# Designing a minibinder for a Rhodococcus anti-sigma factor

The target is an anti-sigma factor from Rhodococcus, or possibly one domain of it. Its binding site is a helical surface where hydrophobic patches lie among charged side chains.

Target sequence: MTTFDRSISTPLTRMAELTVPAVPSQLGVLRAVTRLGARQLRLSNDARADLVLAVDEAAGTLLGIARSPSSLSCTLEITTGEVFTAAVSATAREPLGPTTCSFEWFVLQALVDGVTVEQCPQVGNDNWSVRIVLEKALGTA

The binder has 81 residues and three helices.

Starting sequence: MSDDDDDDDDDEEDVEFYFKYFERRIEEIKAAAGGNPDLVKFFIDEFLAWILRRRDWFDAEDFRRLLKAYESFAEEVLKDQ

Here is the predicted structure of the unmutated complex.
């Protein structure tokens, strides 16, 4: 028996999910939603600002490679009391390049506790699905 | 009608958000460089490139304000070398 289940795993609570056009003028919407979500967390004001900056930086990075027209999707989640997760995704014309030593990567690593890039080519076209996942541990500050 | 709308500070306009970002950048550059002047210069140059890639995000006046803020930050950080 090899069922793939996580019935006992820590549950996720979705705090927000939104999709906006992939254009710079919509980053303010992502910042506002992230700011509202971060207000609910036990974090210092500086750490809350860091989350907003991290989402803005991740979304801005995706805008540099996003198809036109397309959308940015953002989800904010909490894993039961311990980890806040913001995931930003886009349909891109190319994958993100090497992530080492870039200023954008350095910035994200300094603002949050974990940064993961998930990307793969889409079937049947030249697009890429690209997702940047940001994690912030709660209760450590 | 008159300008008696006073709730704009909750919106935090794009340029003001990035001015707060500059202050944070100075702290992070100093920490990451660990007193190494070659790393300080590298991060200062990379920060300018970051700003220049976003030129189309701002009108000309806001972009000029960002560049002037960058120059002030860069001068201050490099003086500490």
């Amino acid at each position: 028996m090899t069922t793939f289940d996580r019935s006992i795993s820590t549950p996720l609570t979705r705090m927000a999910e939104l999709t906006v056009p992939a254009v710079p003028s919509q980053l303010g919407v992502l910042r506002a939603v992230t700011r509202l979500g971060a207000r609910q967390l036990r974090l210092s004001n500086d750490a809350r600002a860091d989350l907003v900056l991290a989402v803005d930086e991740a979304a801005g990075t995706l805008l540099g490679i996003a198809r036109s027209p397309s959308s940015l999707s953002c989800t904010l989640e909490i894993t039961t009391g311990e980890v806040f997760t913001a995931a930003v995704s886009a349909t891109a014309r190319e994958p993100l390049g090497p992530t080492t030593c870039s200023f954008e990567w350095f910035v994200l690593q300094a603002l949050v506790d974990g940064v993961t890039v998930e990307q793969c080519p889409q079937v049947g076209n030249d697009n890429w699905s690209v997702r940047i996942v940001l994690e912030k541990a709660l209760g450590t500050a | 009608m008159s300008d008696d709308d006073d709730d704009d500070d909750d919106d935090e306009e794009d340029v003001e958000f990035y001015f707060k970002y500059f202050e944070r950048r100075i702290e992070e550059i100093k920490a990451a460089a660990g007193g190494n002047p070659d790393l300080v210069k590298f991060f200062i140059d990379e920060f300018l490139a970051w700003i220049l890639r976003r030129r189309d995000w701002f009108d000309a006046e806001d972009f000029r304000r960002l560049l002037k803020a960058y120059e002030s930050f860069a001068e201050e950080v490099l003086k500490d070398q």

None of these binders has been made or assayed, so every structure and outcome is a computed prediction. Each step applies several mutations to the parent, the best design so far. Residues belong to the binder unless marked as the target's.

## The contact faces of helices 1 and 2

Step 1 makes Tyr18→Phe, Ala32→Arg and Trp57→Tyr. On the target, Tyr18 hydrogen-bonds to Asp56, Ala32 touches Phe106, and Trp57 covers Pro24, Leu27, Gly60 and Leu63. The variant scores below the parent. It has no reliable predicted pose, so a lost hydrogen bond, crowding by arginine and a smaller ring are only candidate causes.

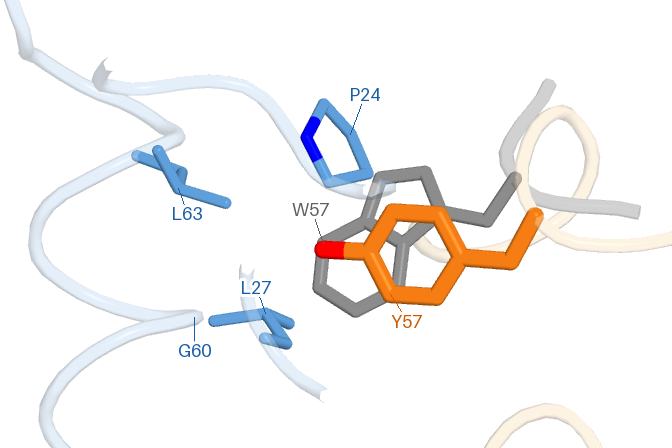
Trp57→Tyr overlaid on the parent's pose, with the old side chain gray, the new one orange, and target Pro24, Leu27, Gly60 and Leu63 blue. Each close-up shows one of several predicted models, with close polar atoms joined by dashes; some don't hold up in repeat predictions, and the text doesn't count them.

Step 2 combines Tyr21→Gly, Trp50→Gln and Ser72→Glu. Tyr21 rests on target Leu53 and Val107, while Trp50 hydrogen-bonds to target Glu57 and lies against Phe103 and Glu104. Ser72, in helix 3, has no lasting contact. The score falls below the parent's, and the placement is too uncertain to show why.

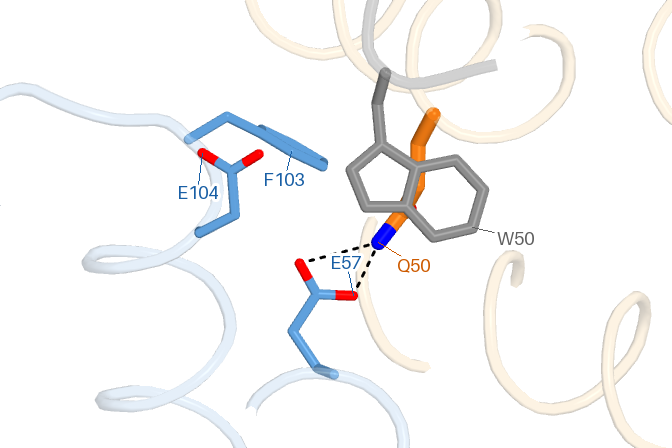
Trp50→Gln beside target Glu57, Phe103 and Glu104.

Step 3 tries Glu12→Asp, Phe42→Tyr and Phe47→Ile. Glu12 forms a salt bridge with target Arg35, and the two rings graze target Cys101 and Phe103, respectively. This scores about level with the parent, which stays. Tyr42 hydrogen-bonds to the backbone of target Cys101 and Ile47 settles against target Phe103, but Asp12 loses its bridge, and Arg24 its bridge to target Asp46. Gains and losses may cancel.

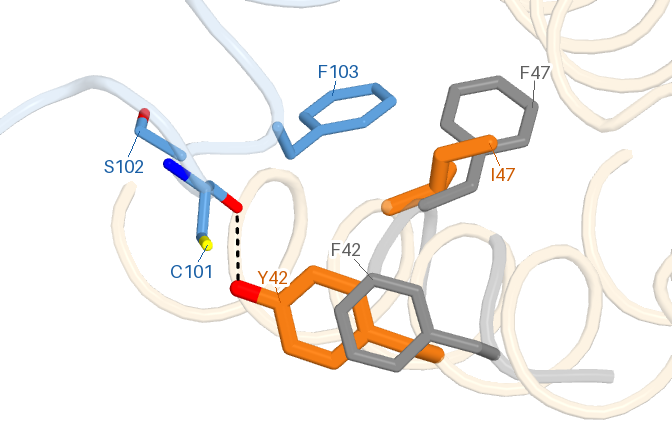
Phe42→Tyr and Phe47→Ile near target Cys101, Ser102 and Phe103.

In step 4, Asp14→Glu, Ala32→Tyr and Arg54→His alter the partners of target Arg31, Phe106 and Glu57, respectively. The design scores below the parent and lacks a dependable pose. Histidine, short and mostly neutral, may replace arginine's salt bridge poorly, though its effect is not isolated.

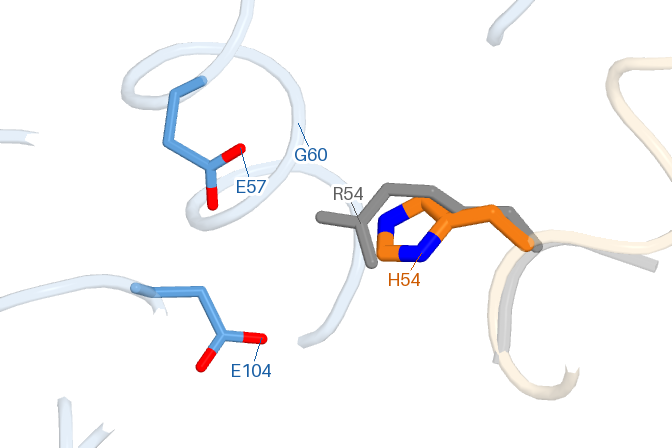
Arg54→His on the parent's pose, with target Glu57, Gly60 and Glu104.

Step 5 introduces Phe17→Leu, Phe47→Pro and Arg53→Asn. Phe17 nestles among target Arg31, Val52, Leu53 and Asp56, Phe47 brushes target Phe103, and Arg53 pairs with target Glu104. Together they score below the parent. No clear pose emerges; proline may disrupt helix 2, and a ring contact and a charge pair are also at stake.

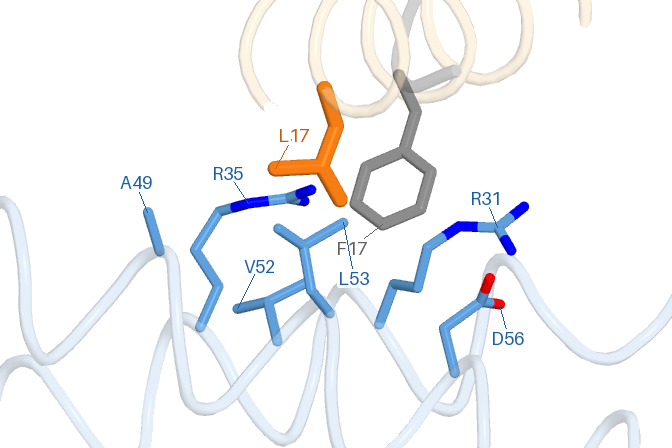
Phe17→Leu among target Arg31, Val52, Leu53 and Asp56.

Step 6 makes Asp45→Ala, Trp50→Ser and Trp57→Phe. Asp45 has no stable partner, whereas Trp50 lies on target Phe103 and Trp57 on the patch around target Leu27. The result scores below the parent, with its position unresolved. Shrinking both tryptophans plausibly buries less surface.

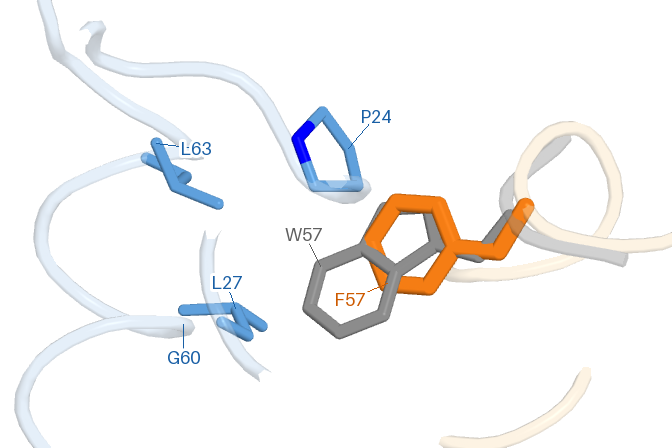
Trp57→Phe on the parent's pose, with target Pro24, Leu27, Gly60 and Leu63.

Step 7 brings Arg24→Leu, Arg25→Tyr and Arg54→Leu. Arg24 bridges to target Asp46 and Asp50, Arg25 lies along target Phe103 and Val107, and Arg54 pairs with target Glu57. The variant scores below the parent and cannot be placed reliably. Removing three positive charges probably suits this acidic surface badly.

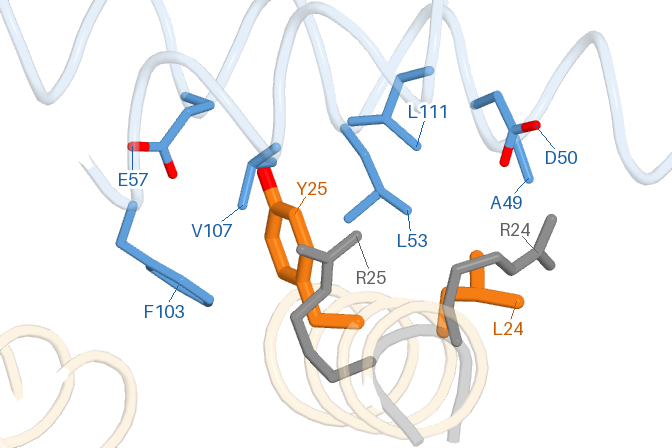
Arg24→Leu and Arg25→Tyr on the parent's pose, near target Asp50, Glu57, Phe103 and Val107.

Step 8 tests Phe17→Met, Phe43→Tyr and Trp57→Val, whose original rings contact target Leu53, Phe106 and Leu27, respectively. Its score is below the parent's. With no trustworthy pose, the loss of two broad aromatic surfaces is only a plausible explanation.

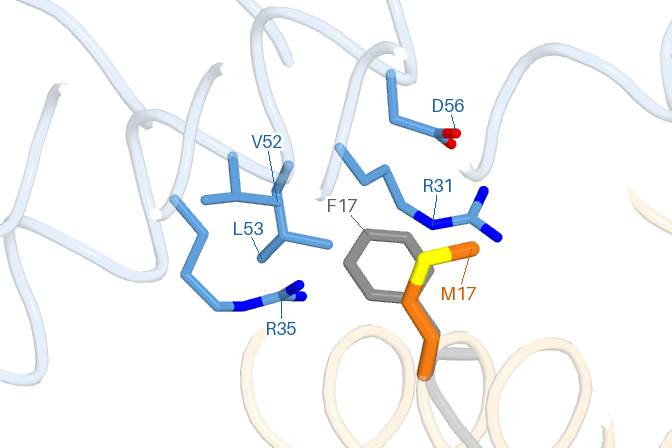
Phe17→Met on the parent's pose, with target Arg31, Val52, Leu53 and Asp56.

Step 9 changes helix 1 through Asp14→Asn, Phe17→Leu and Ala32→Gly. Asp14 and Phe17 both meet target Arg31, and Ala32 meets target Phe106. This design scores below the parent, its pose uncertain. A missing charge, a missing ring or a more flexible helix could each contribute.

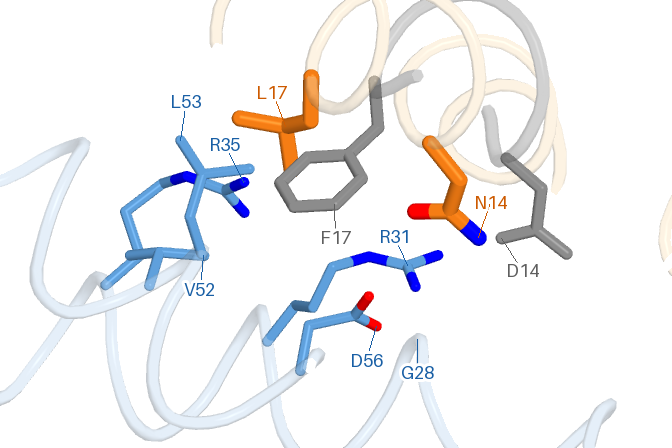
Phe17→Leu and Asp14→Asn on the parent's pose, near target Arg31, Arg35 and Leu53.

## Around target Glu57 and Phe103

Step 10 makes Glu28→Ile, Phe47→Trp and Trp50→Lys. Glu28 only skims target Leu111, Phe47 skims target Phe103, and Trp50 hydrogen-bonds to target Glu57. The variant scores far above the parent and replaces it. Ile28 packs against target Val107, Ala110 and Leu111, and Trp47 against target Phe103. Lys50 and Arg25 both gain salt bridges to target Glu57, although Arg24 loses its bridge to target Asp46. Matching a hydrophobic patch with isoleucine and an acid with positive charge probably helps, but no single mutation can take the credit.

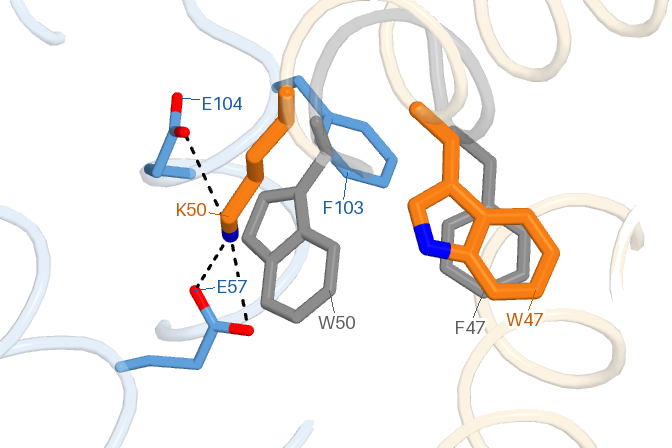
Trp50→Lys and Phe47→Trp beside target Glu57, Phe103 and Glu104.

Step 11 applies Tyr21→Arg, Arg24→Tyr and Trp57→Tyr. Tyr21 hydrogen-bonds to target Glu57, Arg24 bridges to target Asp50, and both touch target Leu53; Trp57 covers the target's Leu27 patch. The score drops far below the parent's, leaving no convincing pose. The lost bridge and the smaller ring at 57 are reasonable suspects.

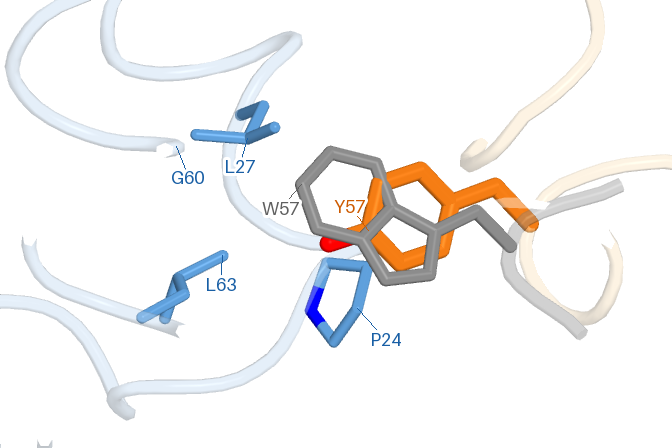
Trp57→Tyr on the parent's pose, with target Pro24, Leu27, Gly60 and Leu63.

Step 12 combines Asp3→Pro, Arg25→Lys and Glu75→Ala. Only Arg25 steadily engages the target, at Glu57 and Phe103. The score is essentially unchanged, and the parent is kept. Lys25 retains the contact with target Phe103 without the salt bridge, suggesting that this bridge is dispensable here.

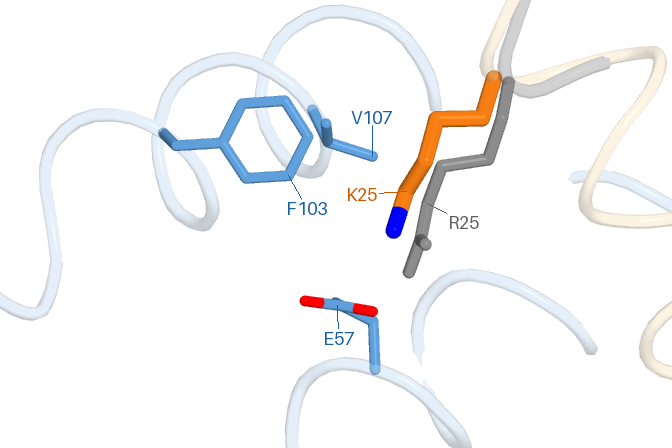
Arg25→Lys near target Glu57, Phe103 and Val107.

Step 13 makes Tyr21→Gly, Lys50→Gln and Asp62→Leu. Tyr21 contacts target Leu53 and Glu57, Lys50 bridges to that same glutamate, and Asp62 in helix 3 has no regular partner. Scoring above the parent, this becomes the new one. Gly21 hardly reaches target Leu53, but Gln50 hydrogen-bonds to target Glu57 and Glu104 and leans on Phe103. Arg54 gains a bridge to target Glu57, Ile28 shifts from target Val107 to Phe106, and Ile29 leaves target Phe103. The richer polar network may explain the gain. Gly21 and Gln50 also appear in step 2, so the accompanying residues evidently matter.

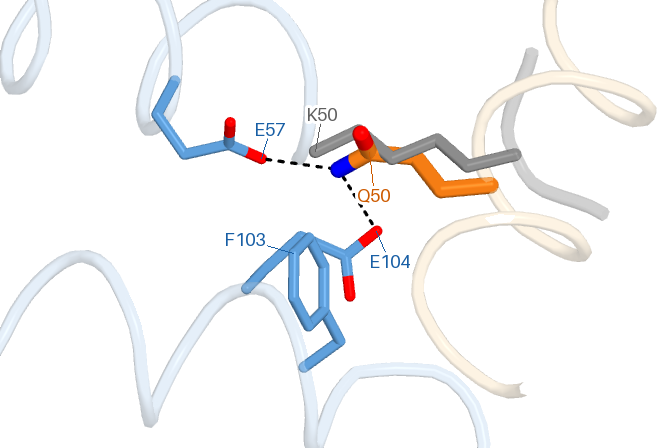
Lys50→Gln beside target Glu57, Phe103 and Glu104.

Step 14 tries Asp14→Asn, Arg25→Glu and Gln50→Lys. Asp14 pairs with target Arg31, while Arg25 and Gln50 both engage target Glu57. The combination scores below the parent. Lys50 bridges to target Glu57, but Glu25 puts a negative charge beside it, and Asn14 keeps only a hydrogen bond to target Arg31. Poorer charge matching is the likely cost.

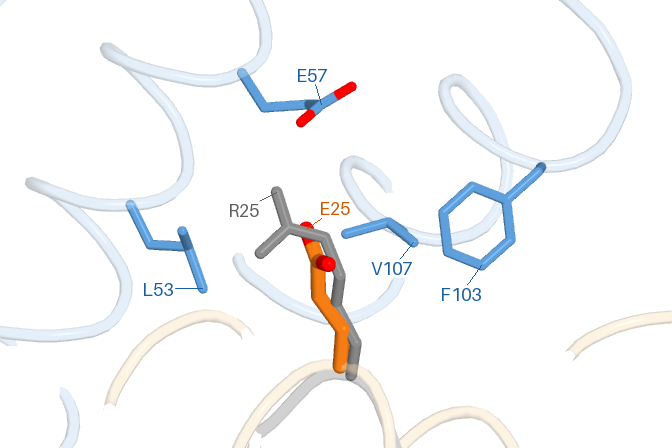
Arg25→Glu near target Leu53, Glu57, Phe103 and Val107.

Step 15 introduces Phe22→Met, Arg25→Lys and Trp47→Phe. Phe22 has no persistent contact, Arg25 meets target Glu57 and Phe103, and Trp47 also touches that ring. The design scores above the parent and is carried forward. Lys25 keeps both contacts and adds target Leu53 and Val107. Phe47 stays on target Phe103, Ile29 returns to it, and Met22 remains unengaged. Lysine's wider packing may help, although the same mutation accompanies no gain in step 12.

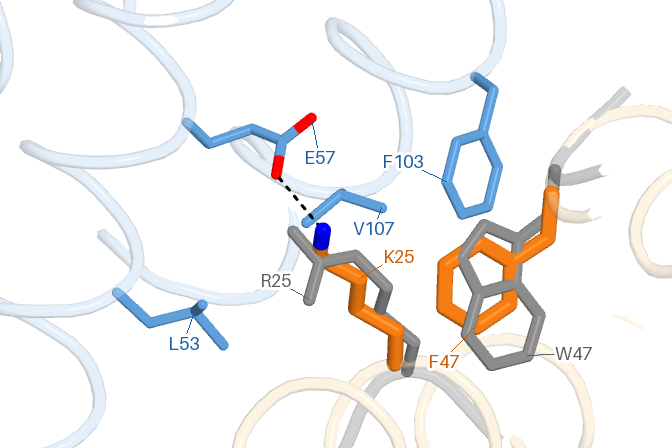
Arg25→Lys and Trp47→Phe with target Leu53, Glu57, Phe103 and Val107.

## The flanking hydrophobic contacts

Step 16 makes Ile28→Val, Ile29→Leu and Trp57→Thr. Ile28 spans target Phe106, Ala110 and Leu111, Ile29 touches target Phe103, and Trp57 covers the target's Leu27 patch. This scores far below the parent. Leu29 adds target Val107, but Val28 keeps only target Ala110, and Thr57 scarcely reaches target Pro24 and Leu27. Reduced packing at two patches probably outweighs the addition.

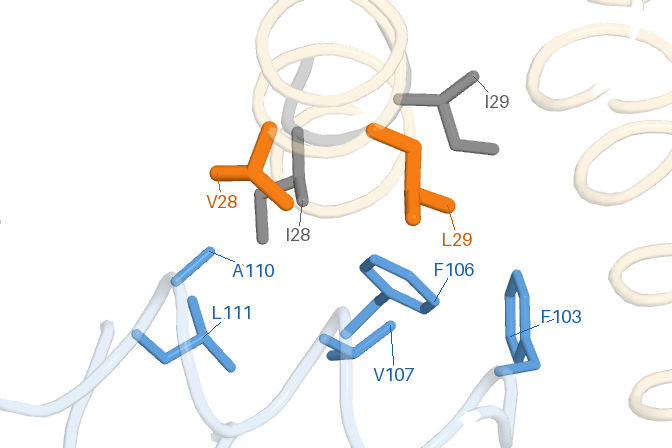
Ile28→Val and Ile29→Leu against target Phe103, Phe106, Val107, Ala110 and Leu111.

Step 17 combines Asp14→Glu, Ile28→Ala and Phe43→Pro. Asp14 pairs with target Arg31, Ile28 covers the patch around target Ala110, and Phe43 contacts target Phe103 and Phe106. The score comes in below the parent's. Glu14 preserves the bridge, but Ala28 merely grazes target Ala110 and Pro43 retains only target Phe106. Thinner packing and helix strain are likely causes.

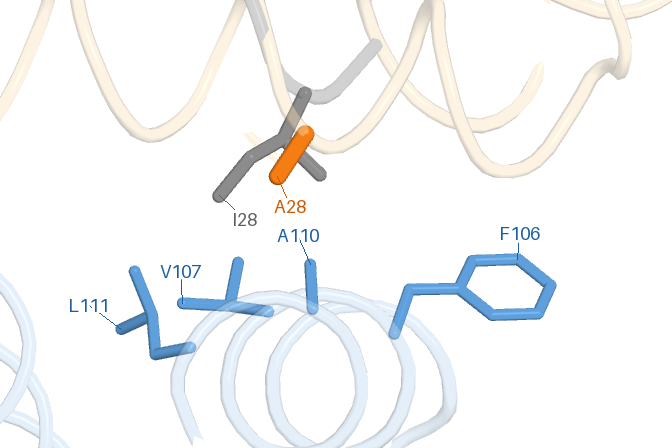
Ile28→Ala facing target Phe106, Val107, Ala110 and Leu111.

Step 18 tests Asp14→Glu, Phe17→Val and Lys25→Glu. Asp14 and Phe17 share target Arg31, and Lys25 bridges to target Glu57. The variant scores far below the parent and has no credible pose. Ring loss and repulsion between glutamates may both contribute.

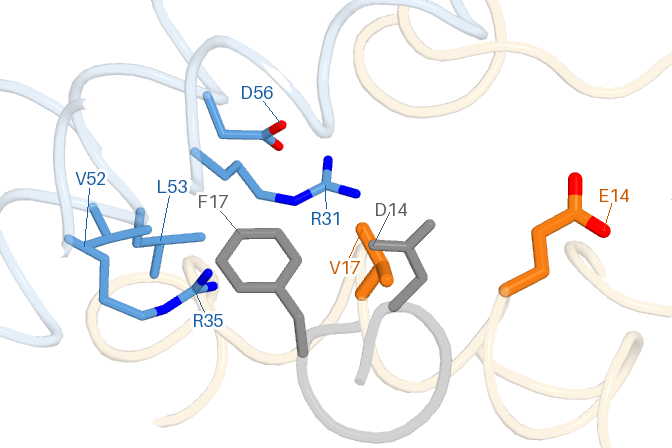
Phe17→Val and Asp14→Glu on the parent's pose, near target Arg31, Val52, Leu53 and Asp56.

## The whole interface

The best design comes from step 15 and scores far above the start, with a confidently predicted interface. It carries Tyr21→Gly, Phe22→Met, Arg25→Lys, Glu28→Ile, Trp50→Gln and Asp62→Leu; position 47 is back to phenylalanine.

Final sequence: MSDDDDDDDDDEEDVEFYFKGMERKIEIIKAAAGGNPDLVKFFIDEFLAQILRRRDWFDAELFRRLLKAYESFAEEVLKDQ

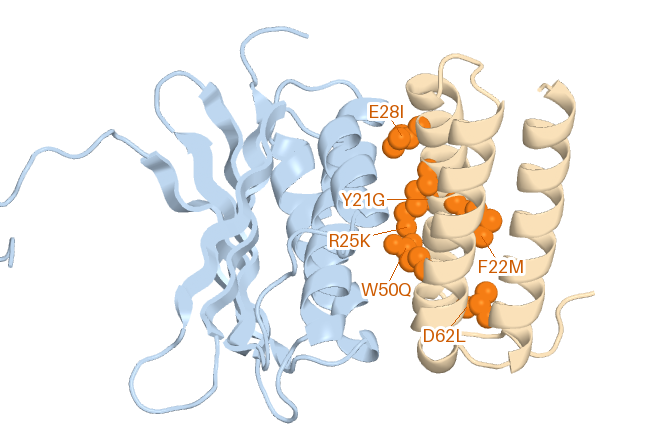
The final complex, with the target pale blue, the binder pale orange, and side chains that differ from the start as orange spheres.

The predictions favor substantial hydrophobic side chains in three places. Phe17 sits by target Val52 and Leu53, and Trp57 covers target Pro24, Leu27, Gly60 and Leu63. Ile28, Ile29, Phe43 and Phe47, with the small Ala32, cover the target helix bearing Phe103, Phe106 and Leu111.

Around these, they favor complementary polar groups: Asp14 for target Arg31, Arg24 for target Asp50, Lys25 and Arg54 for target Glu57, and Arg53 for target Glu104, with Gln50 hydrogen-bonding to both glutamates.

Because the mutations come in groups, each preference is an inference. Still, the predictions argue against shrinking Phe17, Ile28 or Trp57, placing an acid at position 25, stripping the interface's positive charges, or putting proline in helix 2.